# Nanobody mutations against receptor-type tyrosine-protein phosphatase C

The target is a fibronectin type-III domain of rat receptor-type tyrosine-protein phosphatase C.

Target sequence: PEMLPHVQCKNSTNSTTLVSWAEPASKHHGYILCYKKTPSEKCENLANDVNSFEVKNLRPYTEYTVSLFAYVIGRVQRNGPAKDCNFRTKAA

Starting nanobody, numbered sequentially along the chain: QLQLVESGGGLVQAGGSMRLSCAASGSISDHFMGWHRQAPGKQRELVAVIVGDATNLDDSVKGRFTISRDNTKNTVYLQMNSLKVEDTAVYYCARFDVDRGAFAYWGQGTQVTVSS

Modelled complex:
């Protein structure tokens, strides 16, 4: 799979952010969306027909990095290149 | 360092069932976990994935295999039903590493042999 264009973290609140992206050209079975505040990491498995996801339950005034990968199940395991976006949640 | 240990493999007749377990030395609850398999002479392939309650399985095993987990035991399971000879492989449990963008933590594998 090719790199995901236009991955954005926007409309952040004190506990949420909206991650959005354009659909990749290559066939894929879904997405891995992971977000972390070092050292904590949490990942979500997203269906192949979505292009946005609201990350919830974040800490206020905290920097996060979101990484998004497209993946394919079956033959040789291959994840697409990651695309990151960074944001800081608003103060509570 | 995270360790993954698979168990539950063995010999089974076609049509039979088997459950594989993957015990992790640390938390798996927020991580993208997968079962892979490698048949003789073939490349390793991803068969099933789980994170949280969300799962996805390869079309060749849908309806026959189920992936699940028990976060209190840090264990991922693969329930295999209606086994076929072509399911014969070494099965590996793995955890995705975001920084590497790949499955990077692997168990040693457990052999599943399906006889006709």

All structures and rankings here are predictions, untested by experiment.

## Aspartate 30 to methionine, alanine 54 to asparagine, alanine 102 to leucine

What does one mutation in each CDR do?

The candidate ranks lower than its parent, the starting nanobody. Asp30 lies against target Lys42 and shares a backbone hydrogen bond with Cys43, while both alanines are peripheral. No reliable binding pose emerges, and the three effects cannot be separated.

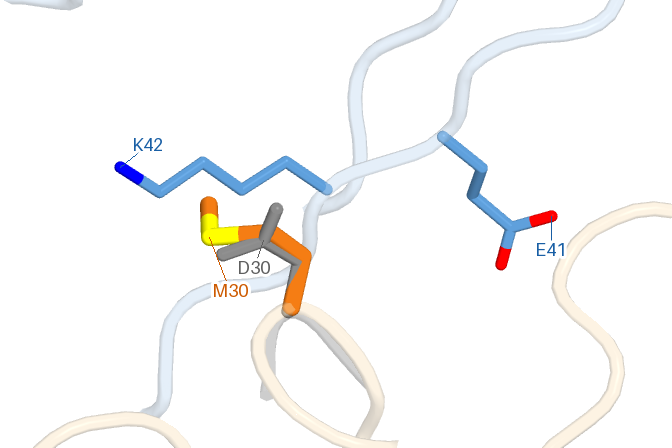
Aspartate 30 to methionine, overlaid on the parent's pose, with the old side chain gray, the new orange, and target Glu41 and Lys42 blue. Dashes in these pictures mark polar contacts in a single prediction; only those that persist from model to model count as bonds in the text.

## Glycine 101 to glutamate

How does an acid fare at this CDR3 position?

It ranks lower. Gly101 only brushes target Phe69 and Asn79. Glutamate's placement is uncertain, but its bulk or reduced backbone freedom may disturb the loop.

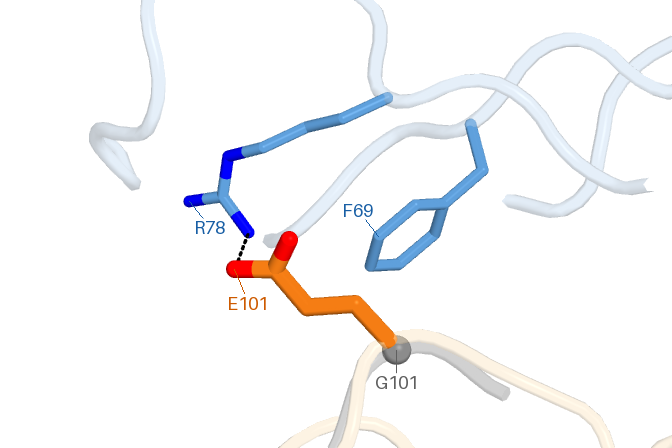
Glycine 101 to glutamate, with target Phe69 and Arg78.

## Alanine 102 to glutamate

What about the same acid one residue along?

The ranking is essentially unchanged, and the parent stays. Both side chains merely graze target Asn79, suggesting that little depends on them.

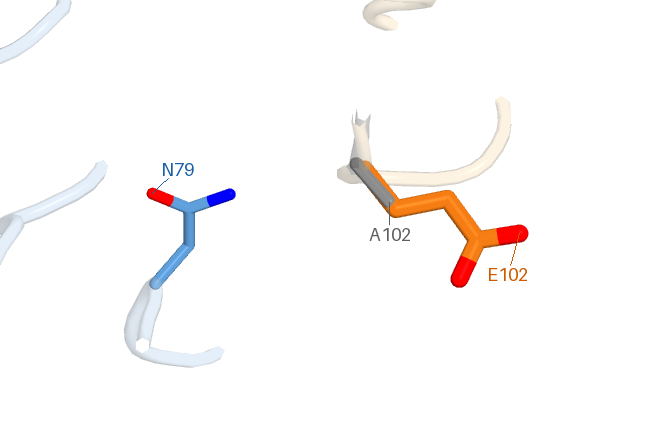
Alanine 102 to glutamate, beside target Asn79.

## Valine 49 to tyrosine

Does an aromatic ring suit this CDR2 site?

The candidate ranks far lower. Val49 rests against target Tyr71, a nonpolar contact that may leave little spare room. The tyrosine variant cannot be placed with confidence.

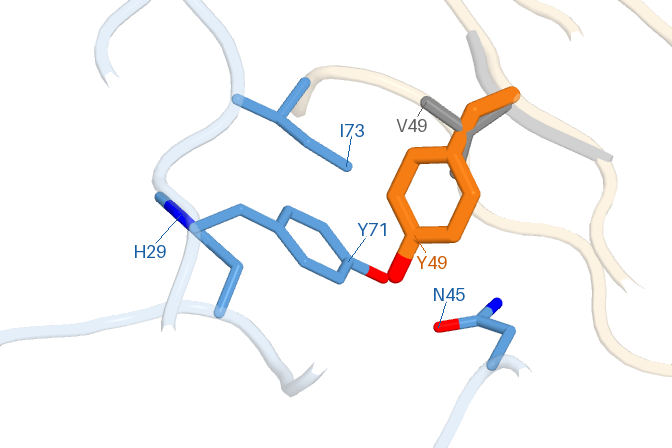
Valine 49 to tyrosine, overlaid on the parent's pose near target Asn45, Tyr71 and Ile73.

## Phenylalanine 32 to methionine, valine 49 to alanine, valine 98 to isoleucine

What if a hydrophobic side chain changes shape in each CDR?

This combination ranks much lower. In the parent, Phe32 meets target Ile32, Asn45 and Tyr71, Val49 also meets Tyr71, and Val98 covers Cys34, Glu41 and Phe69. That fit may be disrupted, though no dependable pose shows how.

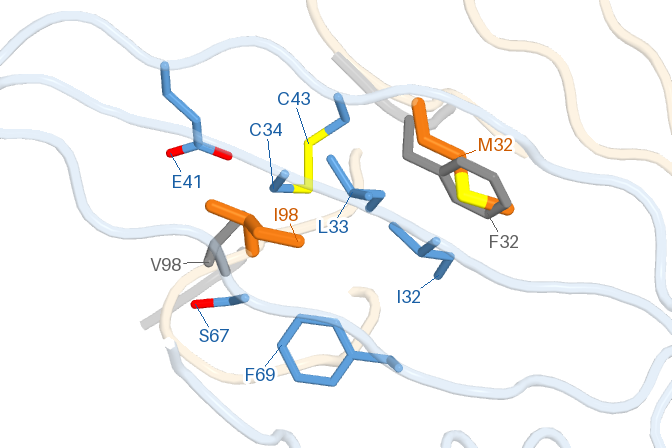
Valine 98 to isoleucine and phenylalanine 32 to methionine, overlaid on the parent's pose near target Ile32, Cys34 and Phe69.

## Phenylalanine 103 to tryptophan

How does a larger ring late in CDR3 compare?

It ranks far lower, with its pose unresolved. Phe103 scarcely reaches target Gln77 and Asn79, so its contacts do not explain so large a drop.

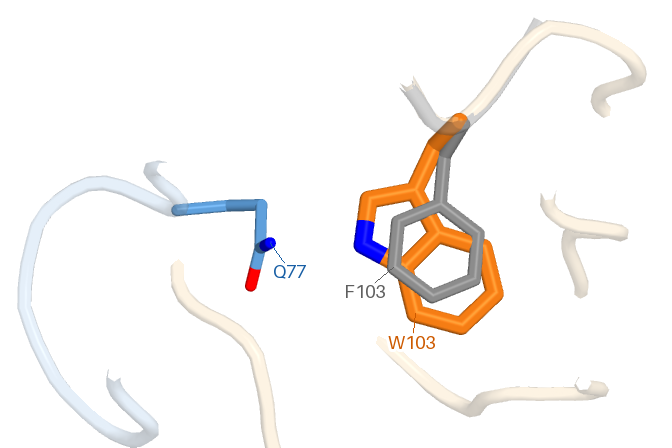
Phenylalanine 103 to tryptophan, overlaid on the parent's pose beside target Gln77.

## Valine 51 to tryptophan, aspartate 99 to glutamate, alanine 102 to leucine

What follows from enlarging side chains in CDR2 and CDR3?

A far lower ranking follows. Val51 sits against target Cys43, Glu44 and Asn45, and Asp99 forms a salt bridge with target Lys36. Tryptophan could crowd the strand, or glutamate could misalign the charge pair, but the new arrangement is uncertain and leucine may also contribute.

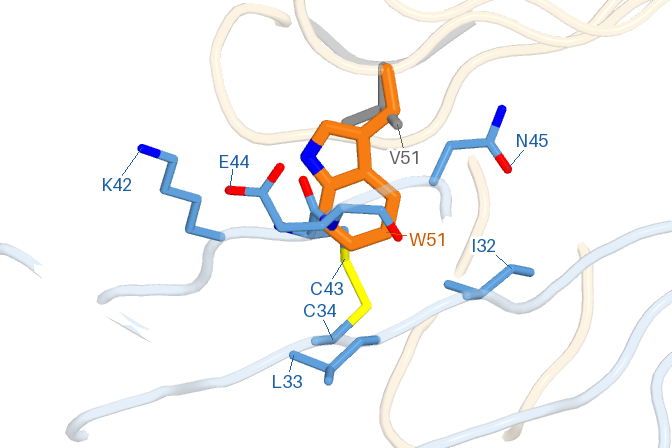
Valine 51 to tryptophan, overlaid on the parent's pose near target Cys43, Glu44 and Asn45.

## Phenylalanine 103 to leucine

Can a smaller hydrophobic residue replace this CDR3 ring?

Leucine ranks lower and yields no trustworthy pose. Since Phe103 hardly touches the target, yet both replacements lose ground, it may support the nanobody's own loop shape.

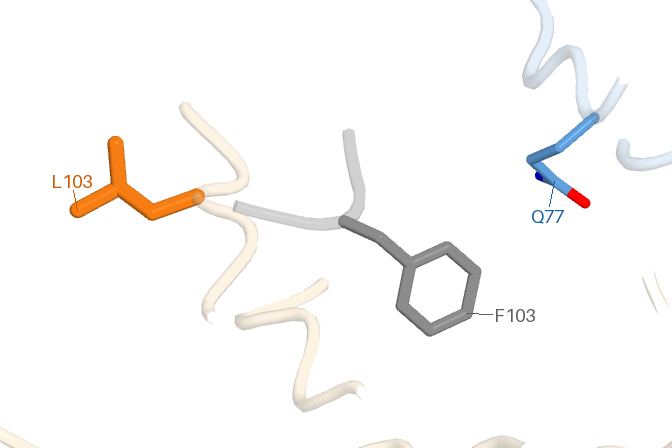
Phenylalanine 103 to leucine, overlaid on the parent's pose beside target Gln77.

## Histidine 31 to tyrosine, phenylalanine 32 to methionine, valine 49 to alanine

How do these CDR1 and CDR2 mutations fare together?

They rank much lower, without a settled pose. His31 only skims target Glu41, whereas Phe32 and Val49 both engage target Tyr71. Both candidates carrying Met32 and Ala49 fall sharply, which casts suspicion on that pair without isolating either mutation.

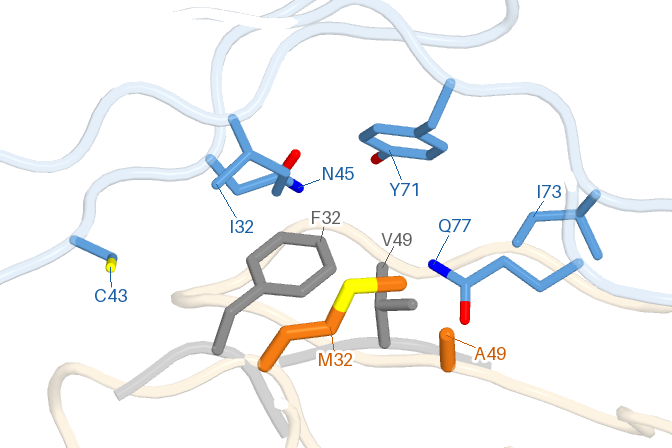
Phenylalanine 32 to methionine and valine 49 to alanine, with target Ile32, Asn45 and Tyr71.

## Alanine 54 to asparagine, asparagine 56 to isoleucine, phenylalanine 96 to threonine

What happens when polarity is redistributed across CDR2 and CDR3?

The result ranks far lower. Asn56 hydrogen-bonds to target Tyr71 and touches Ile73, while Phe96 lies on target Ile32 and Phe69. Isoleucine's side chain cannot make that bond, and threonine offers less nonpolar surface. Either might matter, but the complex is too uncertain to tell.

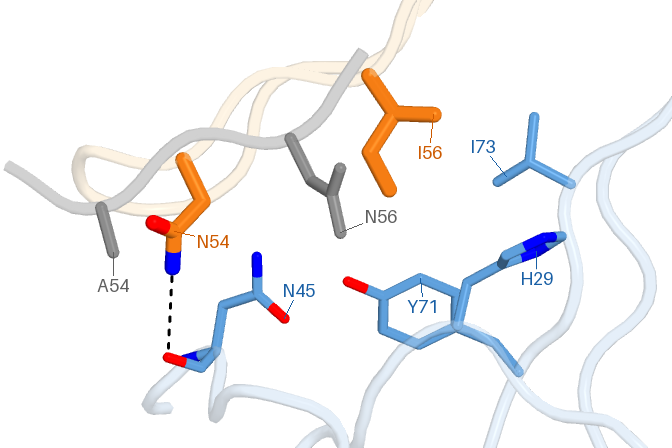
Asparagine 56 to isoleucine and alanine 54 to asparagine, with target His29, Asn45, Tyr71 and Ile73.

## Glycine 52 to asparagine

What does a small polar side chain do here in CDR2?

The candidate ranks far higher and becomes the parent. Neither residue keeps a steady contact with the target, so direct contacts do not explain the gain. Replacing flexible glycine may favor a loop shape suited to binding.

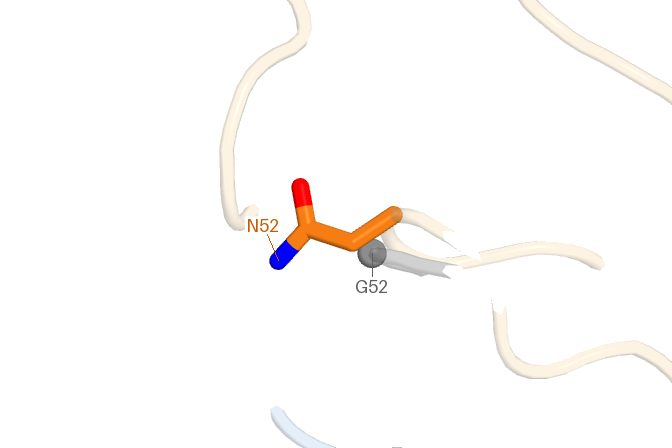
Glycine 52 to asparagine, with no target residue near enough to draw.

## Valine 49 to isoleucine, threonine 55 to tyrosine, phenylalanine 96 to histidine

With Asn52 carried forward, how does this CDR2 and CDR3 combination compare?

It ranks far lower and lacks a reliable pose. Thr55 is marginal to the interface, but Val49 meets target Tyr71, and Phe96 meets Ile32, Phe69 and Asn79. Polar histidine may suit that largely hydrophobic patch poorly, though the added CDR2 bulk could also be responsible.

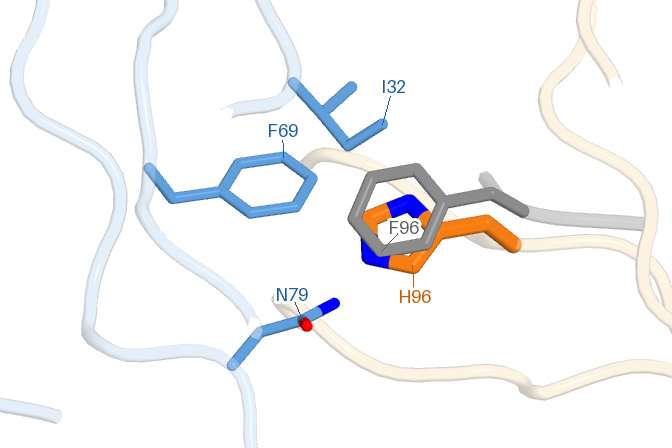
Phenylalanine 96 to histidine, with target Ile32, Phe69 and Asn79.

## Glycine 101 to arginine

Does a positive charge suit this CDR3 position?

Arginine ranks lower. Glycine's backbone hydrogen bond to target Asn79 gives way to packing against Phe69 and Ala82 and a salt bridge with Asp84. Among other shifts, binder Asp30 gains a salt bridge to target Lys42, while binder Gln43 leaves target Val76. With glutamate also ranking lower, glycine's backbone geometry may matter more than added contacts.

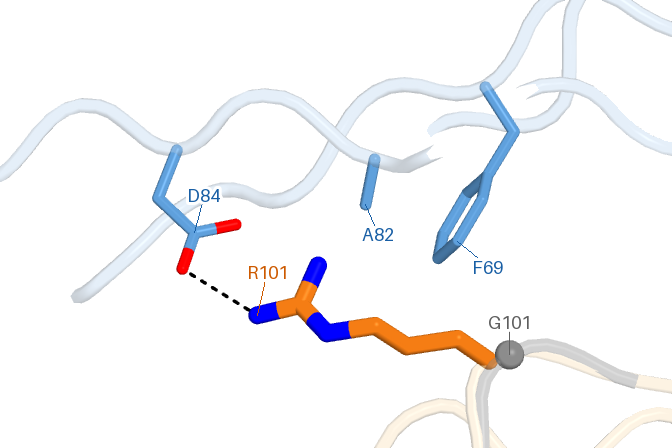
Glycine 101 to arginine, with target Phe69, Ala82 and Asp84.

## Valine 49 to tryptophan

How does the largest side chain fare at this CDR2 site?

It ranks much lower. Compact valine fits against target Tyr71, where a double ring probably needs too much space, although its position cannot be established.

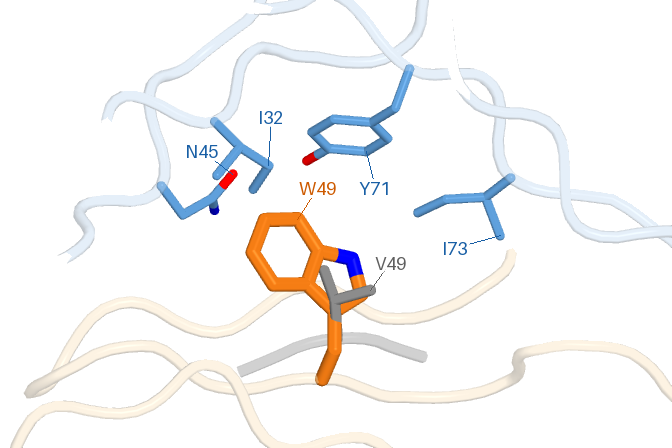
Valine 49 to tryptophan, with target Ile32, Asn45, Tyr71 and Ile73.

## Valine 51 to tyrosine

What about a ring two residues further into CDR2?

This candidate also ranks far lower, with no clear pose. Val51 lies against target Glu44 and Asn45, and tyrosine may keep the loop from approaching that strand.

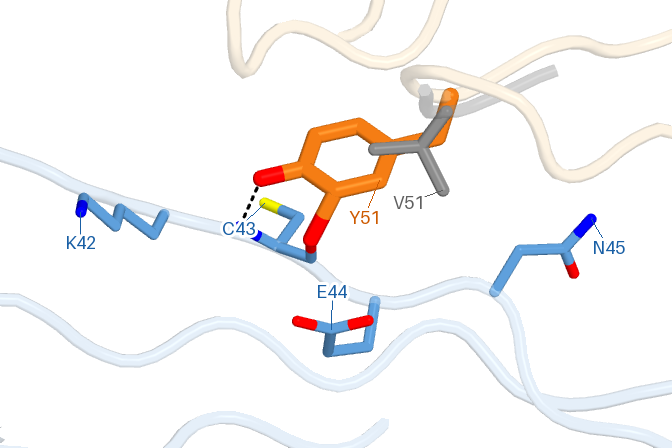
Valine 51 to tyrosine, with target Lys42 through Asn45.

## Valine 49 to phenylalanine

Does a purely nonpolar ring suit this CDR2 position?

Phenylalanine ranks far lower. It keeps valine's contact with target Tyr71 and adds Asn45 and Ile73, while binder Asn52 gains a hydrogen bond to target Glu44. However, binder Phe32 loses target Asn45 and Tyr71, and binder Gln43 loses Val76. The new ring appears to compete with Phe32 for the same surface.

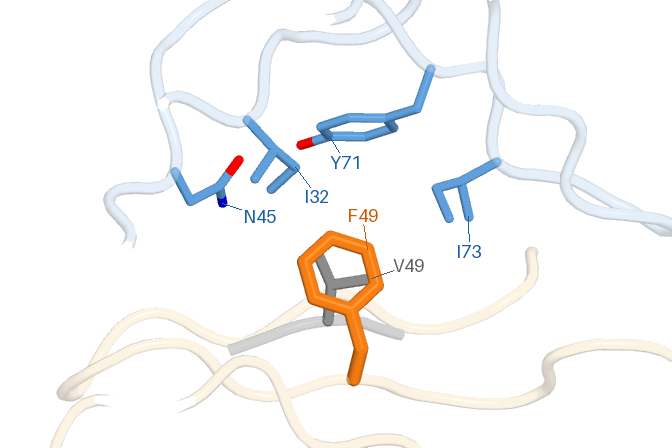
Valine 49 to phenylalanine, with target Ile32, Asn45, Tyr71 and Ile73.

## Valine 51 to glutamate, glycine 101 to phenylalanine, alanine 102 to glutamine

What comes of an acid in CDR2 and more bulk in CDR3?

Together they rank much lower, leaving the pose in doubt. Val51 adjoins target Glu44, which could repel glutamate, and phenylalanine might upset the backbone bond from Gly101 to target Asn79. Neither explanation is tested alone.

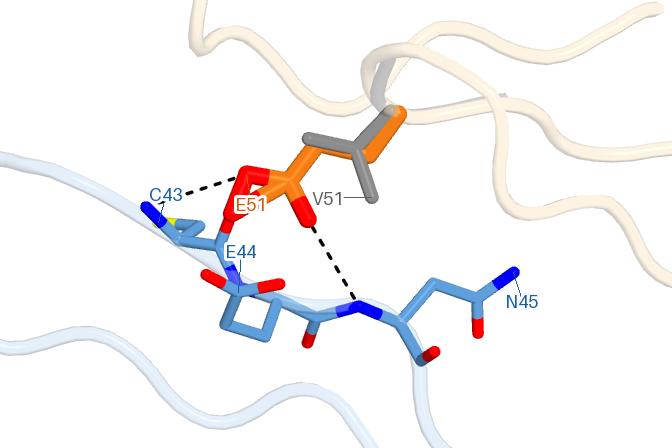
Valine 51 to glutamate, with target Cys43, Glu44 and Asn45.

## Aspartate 30 to tyrosine, histidine 31 to lysine, valine 51 to alanine

What if CDR1 changes chemistry while a CDR2 side chain shrinks?

The candidate ranks higher and becomes the parent. Tyr30 keeps the contact with target Lys42 and the backbone bond to Cys43, and also reaches Glu44. Lys31 hydrogen-bonds to the backbone of target Glu41, a residue histidine only brushed. Ala51 still meets target Glu44 and Asn45.

Elsewhere, binder Phe96 gains target Cys34, Val98 gains a backbone hydrogen bond to Glu41, and framework Glu45 gains target Arg75, while Gln43 loses Val76. A less negative CDR1 may suit this glutamate-bearing strand, but the credit belongs to the mutations jointly.

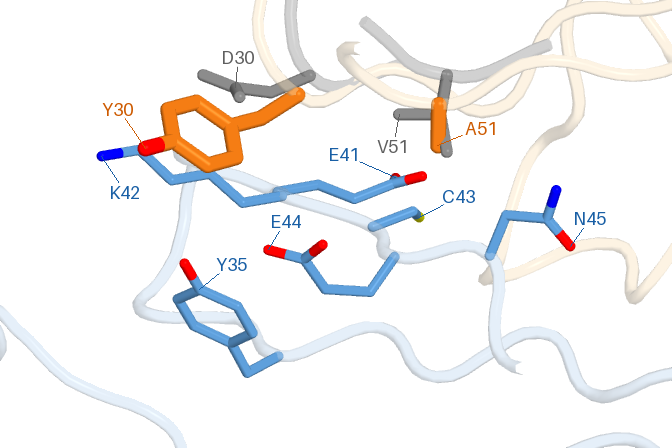
Aspartate 30 to tyrosine and valine 51 to alanine, with target Tyr35 and Glu41 through Asn45.

## Phenylalanine 32 to tryptophan

How does this parent respond to a larger CDR1 ring?

The variant ranks far lower. Tryptophan retains the contacts with target Ile32, Asn45 and Tyr71, and binder Leu46 gains target Gln77. Yet Val49 loses target Tyr71, Phe96 loses Cys34, and Val98 loses its backbone bond to Glu41. The extra bulk may displace its neighbors.

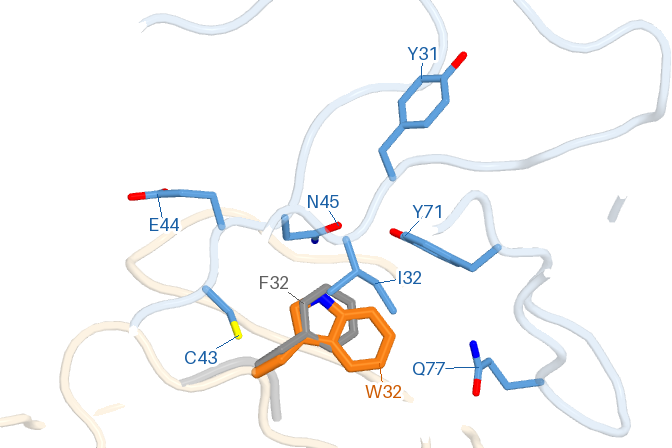
Phenylalanine 32 to tryptophan, with target Ile32, Asn45, Tyr71 and Gln77.

## The design and its target

Which candidate ranks highest overall?

It combines aspartate 30 to tyrosine, histidine 31 to lysine, valine 51 to alanine and glycine 52 to asparagine. It ranks far higher than the start, and its interface is predicted with confidence.

Final sequence: QLQLVESGGGLVQAGGSMRLSCAASGSISYKFMGWHRQAPGKQRELVAVIANDATNLDDSVKGRFTISRDNTKNTVYLQMNSLKVEDTAVYYCARFDVDRGAFAYWGQGTQVTVSS

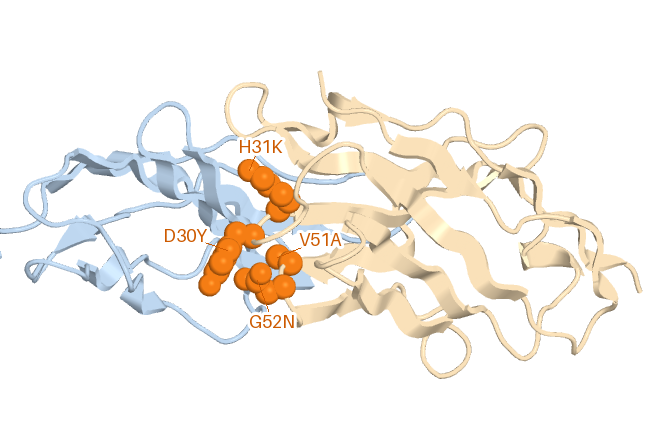
The final complex, with the target pale blue, the binder pale orange and the mutated side chains as orange spheres.

What does this target want from a binder?

The predictions favor a closely fitted hydrophobic center, with binder Phe32 and Val49 sharing target Tyr71, and Phe96 and Val98 together covering target Ile32, Cys34 and Phe69. Around it, binder Asn56 hydrogen-bonds to target Tyr71, Asp99 pairs with Lys36, and framework Glu45 and Leu46 hold the target loop around Gly74. Among these binder positions, only 32 and 49 are probed by single mutations.

Along the target strand from Glu41 to Asn45, the favored set is Tyr30, Lys31 and a small residue at 51. The predictions also prefer asparagine at 52, glycine at 101 and phenylalanine at 103, perhaps for loop shape. They disfavor aromatic rings at 49 or 51 and tryptophan at 32 or 103: on this surface, a larger side chain can keep or add contacts of its own while costing its neighbors theirs.